# Side-chain substitutions in a minibinder against a cytochrome b561 domain protein

The site on this cytochrome b561 bacterial/Ni-hydrogenase domain-containing protein poses a mixed chemical problem. Its helices present aliphatic and aromatic side chains at one end and a stretch rich in lysine and arginine at the other, with tryptophans and positive charges side by side in between. A 94-residue minibinder spans this surface with two helices.

Target sequence: MSMRTNWNSIWRYIHLTFGLILVVYHARIAWYHQGIVDSVWSADIDKLVSTTLIFFVMWTGLAKWPIYPWYKKRQNKKKRAQKAAAAE

Starting binder sequence: SKYLILVIIELLDILYDIYAQNYIIPDFDKKNDKLDEKLADVEVEMKKNGKSKKLIAEKKKIEKQIDKLEKETVFKFAIPEIEFASIKLIILYQ

In silico complex, binder last:
Amino acid sequence: MSMRTNWNSIWRYIHLTFGLILVVYHARIAWYHQGIVDSVWSADIDKLVSTTLIFFVMWTGLAKWPIYPWYKKRQNKKKRAQKAAAAE
Amino acid sequence: SKYLILVIIELLDILYDIYAQNYIIPDFDKKNDKLDEKLADVEVEMKKNGKSKKLIAEKKKIEKQIDKLEKETVFKFAIPEIEFASIKLIILYQ
Repeated sequence: MSMRTNWNSIWRYIHLTFGLILVVYHARIAWYHQGIVDSVWSADIDKLVSTTLIFFVMWTGLAKWPIYPWYKKRQNKKKRAQKAAAAE
Repeated sequence: SKYLILVIIELLDILYDIYAQNYIIPDFDKKNDKLDEKLADVEVEMKKNGKSKKLIAEKKKIEKQIDKLEKETVFKFAIPEIEFASIKLIILYQ
């Protein structure tokens, strides 16, 4: 288990998981229009996707990349401070 | 159909995330860890021997290199995510 698997890995996992859910959502609709499946998602699911899921996936994709360097910088600063204090 | 295009864009987003995790993040880690080790050595020297002008300048040089690396790494990831988001929104509201 690496240092990057803590908070940053959770954020990437969230984005990847909900991104895959969105792929499945749109794939079924595409298959419905092609005649491969008989029905689409419920109106409640369509509303959830259009108002929240799409934007959640977009925001998690954008936010994950500044988080990793910030997290690593914070941890490295603590490590360096401890190392310097021990050298006193 | 627009839904097939959306699936393709969403898959590209996922594939880019996998690419970044396997190539861009390890490259950043390797470079950042090397620079951070140099910074740690300078800070230990400053603690032992005092804050000379030379050591302060070296610390600032290394900090600048780390900041540059961080910005370049964030930029490499942010642009594709903005492009994916923009394309999806254009498709949904056309």

All structures and effects on binding described here come from computation, not from experiment. Each mutant is built on the current lead, the best design up to that point. Substitutions always belong to the binder, and target residues are identified as such.

## D17W

The D17W mutant is predicted to keep the affinity of the starting design. In helix 1, D17 forms a salt bridge with target K64. Tryptophan instead lies against target W11, R12, H15, L16, G61 and K64 and hydrogen-bonds to the G61 backbone. Binder I14, I25 and V74 lose contacts, which may offset the gain. The substitution is not kept.

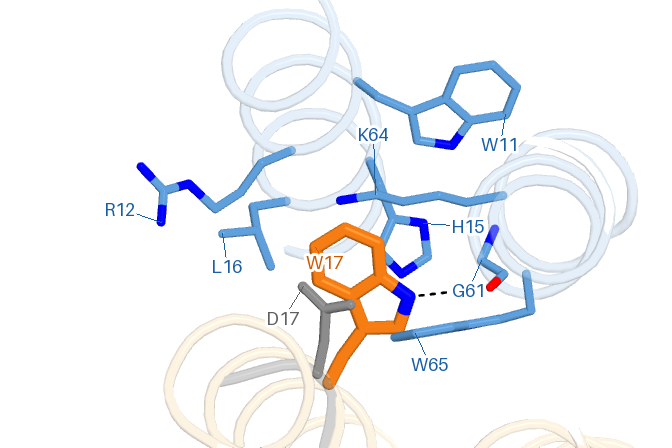
D17W, with the old side chain in gray, the new one in orange and target residues, including W11, R12 and K64, in blue. Only one of the repeated predictions is pictured each time, with dashes for its possible hydrogen bonds; the text goes by what most predictions agree on, which may be fewer bonds.

## E81H

Applied to this binder, E81H is predicted to be neutral. This helix 2 position stays against target G61 and L62 but exchanges a salt bridge with target K64 for contact with target W65, plausibly an even trade. The lead is unchanged.

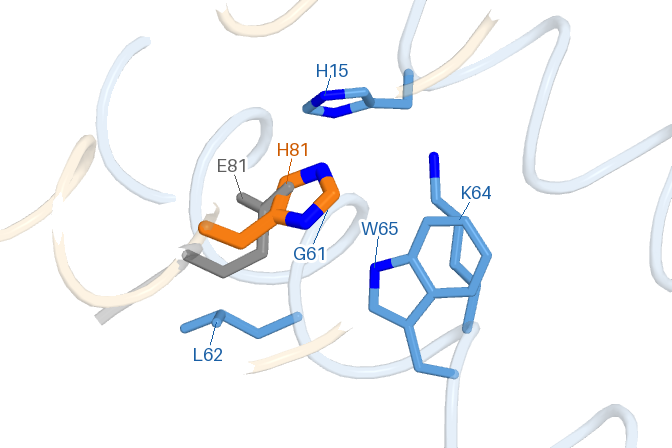
E81H with target G61, L62, K64 and W65.

## K48F

K48F is probably indistinguishable from the current lead in modelled affinity. The helix 1 lysine only grazes target A87, whereas phenylalanine rests on target A87 and E88. Contact at the very end of the target chain appears to add little, and K48 stays.

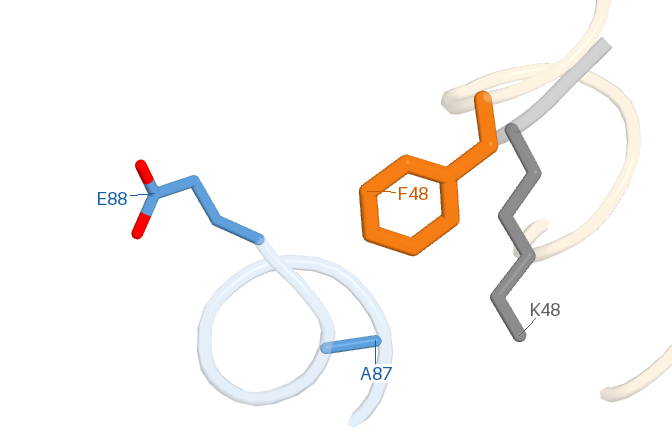
K48F with target A87 and E88.

## Q94N

Relative to the current lead, Q94N is expected to give an equivalent binder. Neither amide makes lasting contact with the target from this terminal loop position, and the substitution is dropped.

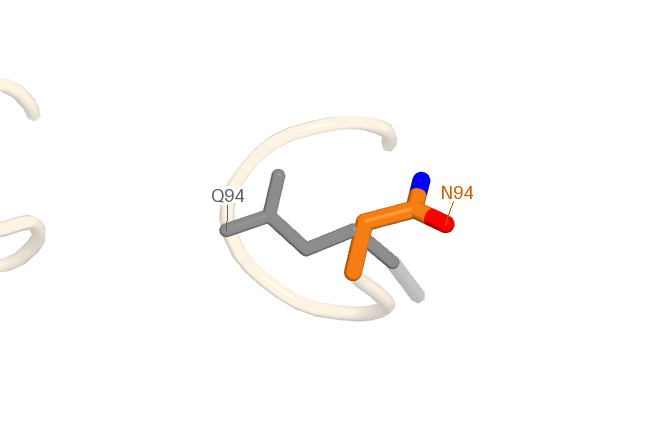
Q94N, with no target residue near enough to be drawn.

## I25Q and F77A

The I25Q/F77A mutant is predicted to gain affinity. In helix 1, I25 contacts target R12, W65 and Y68; glutamine retains the Y68 contact and hydrogen-bonds to target N8 and R12. In helix 2, alanine still touches target W65, as F77 does, and binder I24 and V74 now reach that ring too.

An amide may suit these polar neighbors, and a smaller residue 77 may allow closer packing, but the effects cannot be separated. Both substitutions enter the lead.

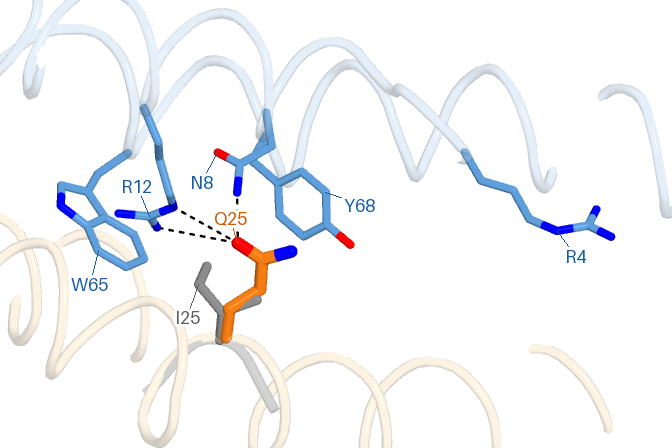
I25Q with target N8, R12, W65 and Y68.

## F28P and D29G

Together, F28P and D29G are predicted to be severely detrimental to binding. The F28 ring no longer covers target Y68 and P69, and glycine forfeits the hydrogen bond to target Y68 and the salt bridge to target K72. Proline and glycine also tend to destabilize helices, so helix 1 itself may suffer. Neither is kept.

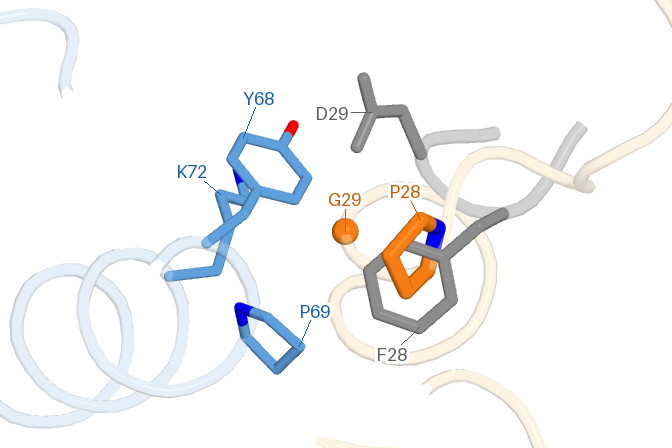
F28P and D29G with target Y68, P69 and K72.

## A20M, Q25V, D36F and E81Q

The A20M/Q25V/D36F/E81Q mutant is computed to bind more loosely than the current lead. Valine cannot reproduce the Q25 hydrogen bonds to target N8 and R12, while F36 and Q81 give up salt bridges to target R80 and K64, respectively. M20 remains against target W65, and Q81 gains hydrogen bonds to target W65 and the G61 backbone. The lost polar pairings may outweigh these additions, and the set is discarded.

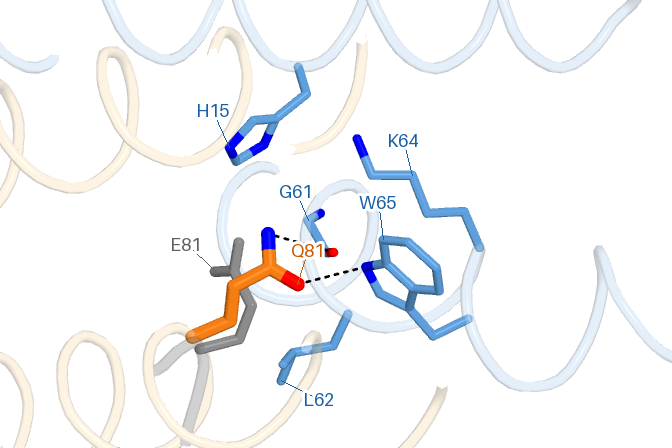
E81Q with target G61, L62, K64 and W65.

## E10D, D13E, D33N and L92A

Combining E10D, D13E, D33N and L92A yields a binder predicted to be equivalent to the current lead. D10 preserves the hydrogen bond to target H26, E13 touches target H15 without the former hydrogen bond, and N33 turns a salt bridge with target K72 into a hydrogen bond. A92 no longer reaches target I54. These mostly conservative changes seem tolerated, but none is adopted.

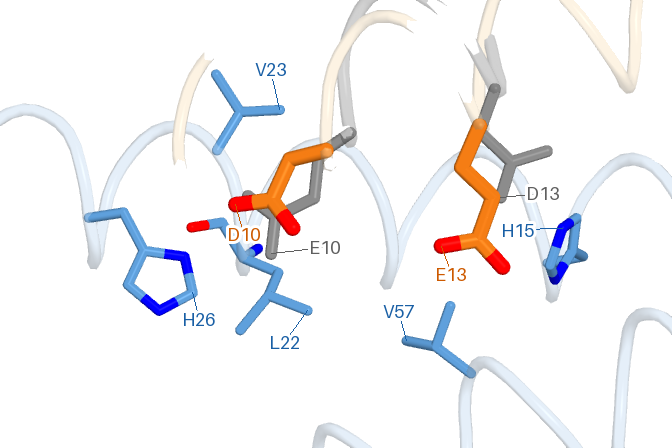
E10D and D13E with target H15, L22, V23 and H26.

## D36Q and A40D

The D36Q/A40D mutant is expected to lose affinity. Q36 hydrogen-bonds to target R80 in place of a salt bridge, while D40 pairs with target R80 and K83. Binder D33 and D41, however, lose their bridges to target K72 and K83. Moving the charge along helix 1 apparently disturbs a wider network, and the lead stands.

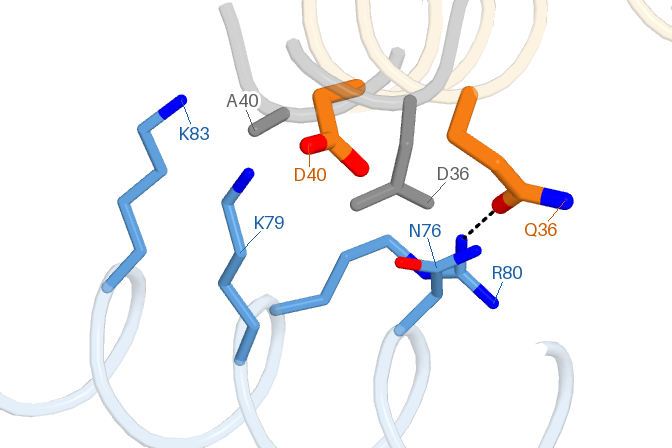
D36Q and A40D with target N76, R80 and K83.

## D13P, D33N, E70D and A85F

Applied together, D13P, D33N, E70D and A85F are predicted to be strongly detrimental. P13 loses the hydrogen bond to target H15, and N33 the charge pairing with target K72. D70 still bridges to target K73, and F85 adds target F55 to the M58 contact. Proline within helix 1 is a likely cause, although crowding by F85 is also possible. The set is dropped.

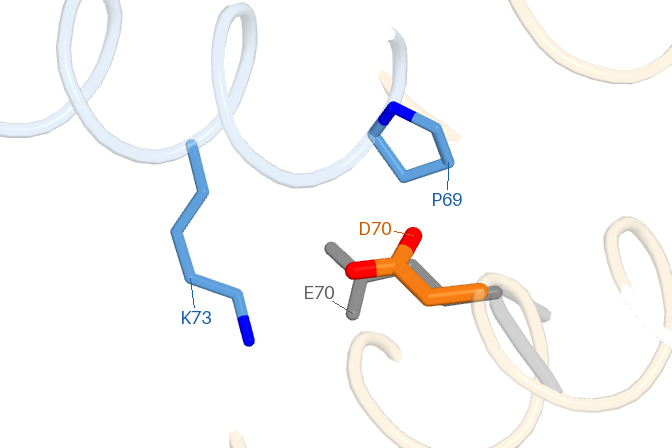
E70D with target P69 and K73.

## Q25W

Q25W is modelled as binding more loosely than the current lead. The indole lies against target W65, Y68 and P69, but the hydrogen bonds to target N8 and R12 disappear. Extra nonpolar surface seems not to repay that loss here, so Q25 stays.

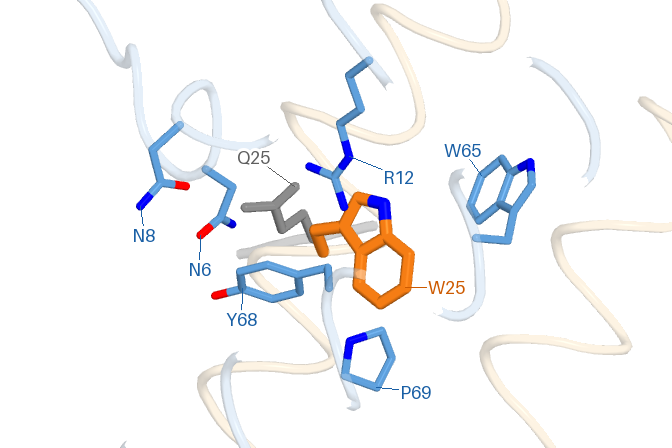
Q25W with target N8, R12, W65, Y68 and P69.

## D17H, Q25L, A40Y and L89F

Relative to the current lead, D17H, Q25L, A40Y and L89F together give equivalent predicted binding. H17 replaces salt bridges to target R12 and K64 with hydrogen bonds to target H15 and K64, and Y40 extends from target R80 to K83 and A84. Meanwhile, L25 lacks the glutamine's hydrogen bonds and F89 leaves target M58. Gains and losses may cancel, and nothing is carried forward.

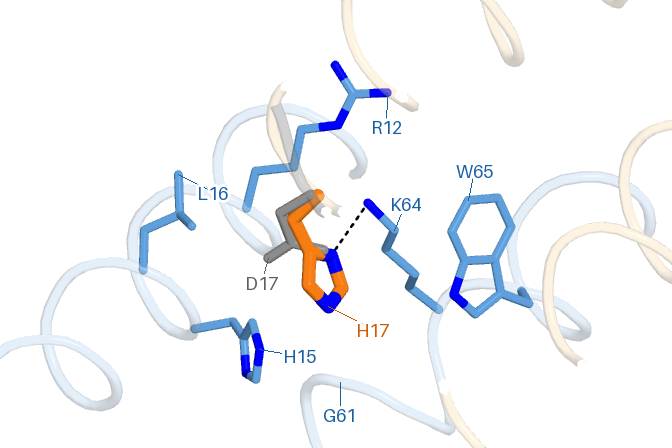
D17H with target R12, H15, G61 and K64.

## D17W on the I25Q/F77A background

On this background, the D17W mutant is predicted to gain affinity. In place of salt bridges to target R12 and K64, the indole settles among target W11, R12, H15, G61, K64 and W65 and hydrogen-bonds to the G61 backbone. Binder Q21 gains a hydrogen bond to the backbone of target N8, although D13 loses its bond to target H15.

The same substitution is neutral in the starting design, so its benefit appears to depend on I25Q, F77A or both. One possibility is that removing the F77 ring helps W17 reach target W65. W17 joins the lead.

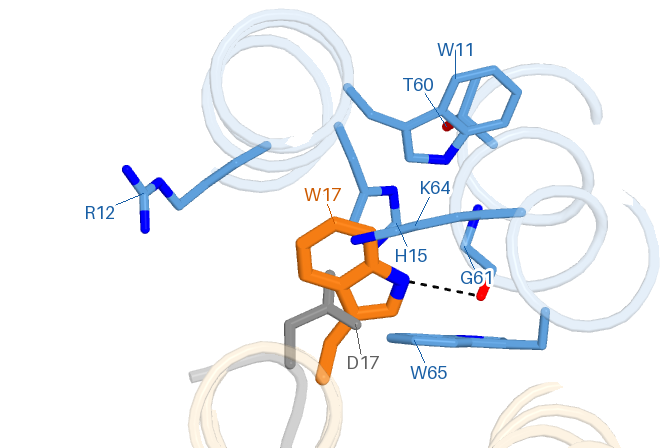
D17W with target W11, R12, H15, G61, K64 and W65.

## N32Y and A40G

The pair N32Y and A40G is predicted to be neutral for binding. Tyrosine lies along target K72, K73 and N76, where asparagine makes only marginal contact, while glycine largely withdraws from target R80. The effects may balance, and neither change is retained.

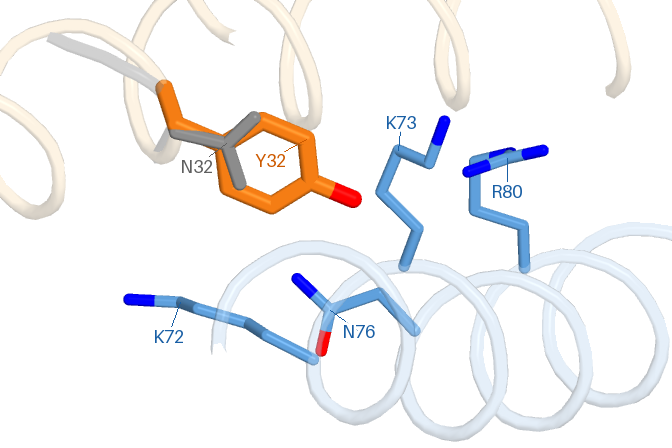
N32Y with target K72, K73 and N76.

## E10S and E81D

The E10S/E81D mutant is computed to bind far more loosely than the current lead. E10 lies against target L22 and H26 and hydrogen-bonds to the histidine, whereas serine scarcely reaches them. Position 81 makes little contact before or after, which suggests that E10S is the larger cost, though it is not tested alone. Both glutamates stay.

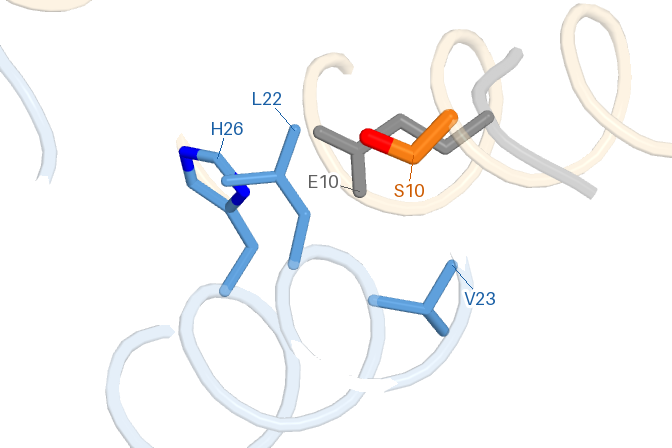
E10S with target L22, V23 and H26.

## E10S, N32Y, E70V and L92A

With E10S, N32Y, E70V and L92A, the design is predicted to be a much poorer binder. Serine again loses hold of target L22 and H26. V70 still touches target P69 but cannot pair with target K73, Y32 contacts target K72 and N76, and A92 gives up only glancing contacts. E10S is shared with the preceding mutant, which strengthens the case against it. The lead is unchanged.

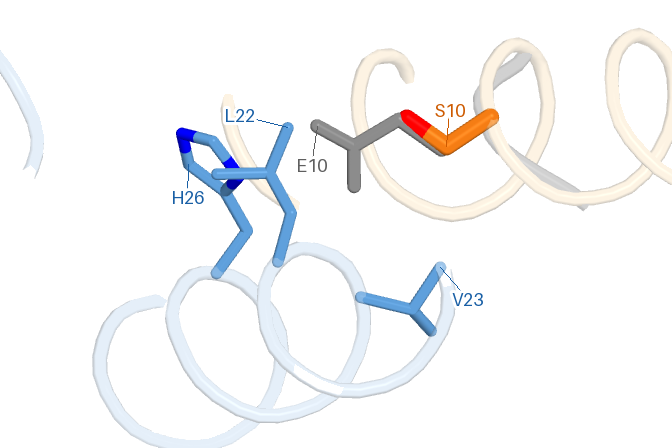
E10S beside target L22, V23 and H26.

## Q21D, D29I, L39Y and K47I

The Q21D/D29I/L39Y/K47I mutant is expected to gain affinity. D21 exchanges a hydrogen bond to the backbone of target N8 for salt bridges with target R12 and K64. I29 stays against target Y68 without the former hydrogen bond or the bridge to target K72. Y39 maintains contact with target R80, and I47 with target A84 and E88, minus the E88 salt bridge.

D21 plausibly restores the charge pairing surrendered by D17W, but no mutant isolates its contribution. All four helix 1 substitutions enter the lead.

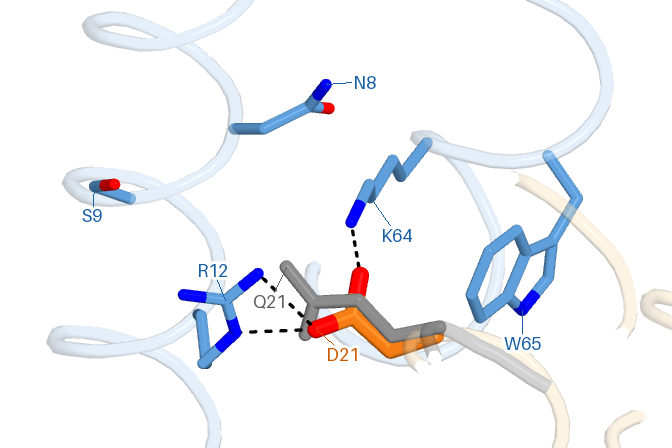
Q21D with target N8, R12 and K64.

## W17D and Y39L

Applied to the current lead, the reversions W17D and Y39L are predicted to be highly detrimental. D17 touches target H15 and bridges to target K64, but the broad indole contact and its backbone hydrogen bond vanish, and binder D21 loses its own bridge to that lysine. Residue 39 contacts target R80 either way, so position 17 is the likelier cause. Neither reversion is kept.

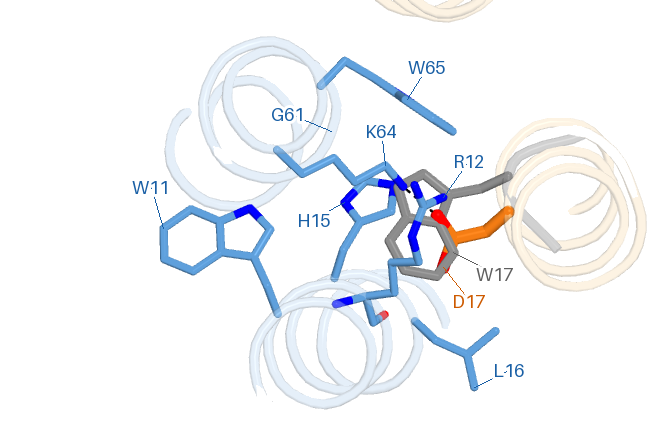
W17D with target W11, R12, H15, G61, K64 and W65.

## The resulting design and the preferences of the site

The best design carries D17W, Q21D, I25Q, D29I, L39Y, K47I and F77A. It is predicted to bind far better than the starting design, and its interface is modelled with confidence.

Final binder sequence: SKYLILVIIELLDILYWIYADNYIQPDFIKKNDKLDEKYADVEVEMIKNGKSKKLIAEKKKIEKQIDKLEKETVFKAAIPEIEFASIKLIILYQ

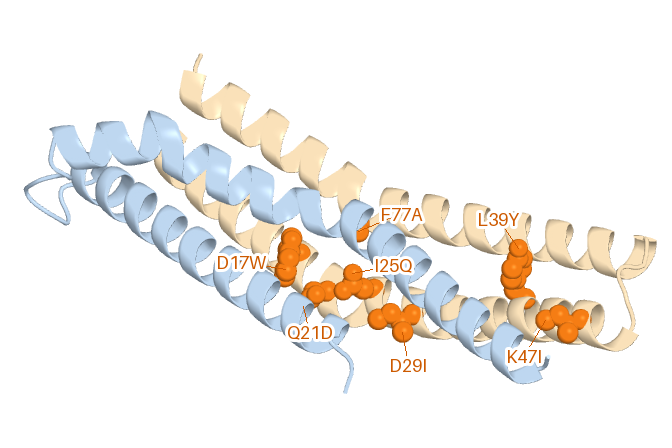
The final complex, with the target in pale blue, the binder in pale orange and side chains that differ from the start as orange spheres.

The predictions favor an interface carried mainly by helix 1. At the nonpolar end, binder Y3, L6, V7, L11 and I14 supply packing, while position 10 is best given a carboxylate that reaches target H26. In the middle, they favor tryptophan at 17, on a background of Q25 and A77, with an acid at 21 to meet target R12 and K64. Glutamine is preferred to tryptophan at 25, and the F28 ring covers target Y68 and P69.

Along the basic stretch, the favored design places acids at 33, 36, 41, 43, 67 and 70 opposite target K72, K73, R80 and K83. Helix 2 adds small or aliphatic side chains against target M58, L62, W65 and P66.

The predictions argue against proline within helix 1, serine at 10, a return to aspartate at 17 beside D21, and shifting the acid from 36 to 40, although each comes from a combined mutant. Additional contact alone is not reliably rewarded: a large side chain appears most useful where it fits its neighbors and also satisfies a polar group on the target.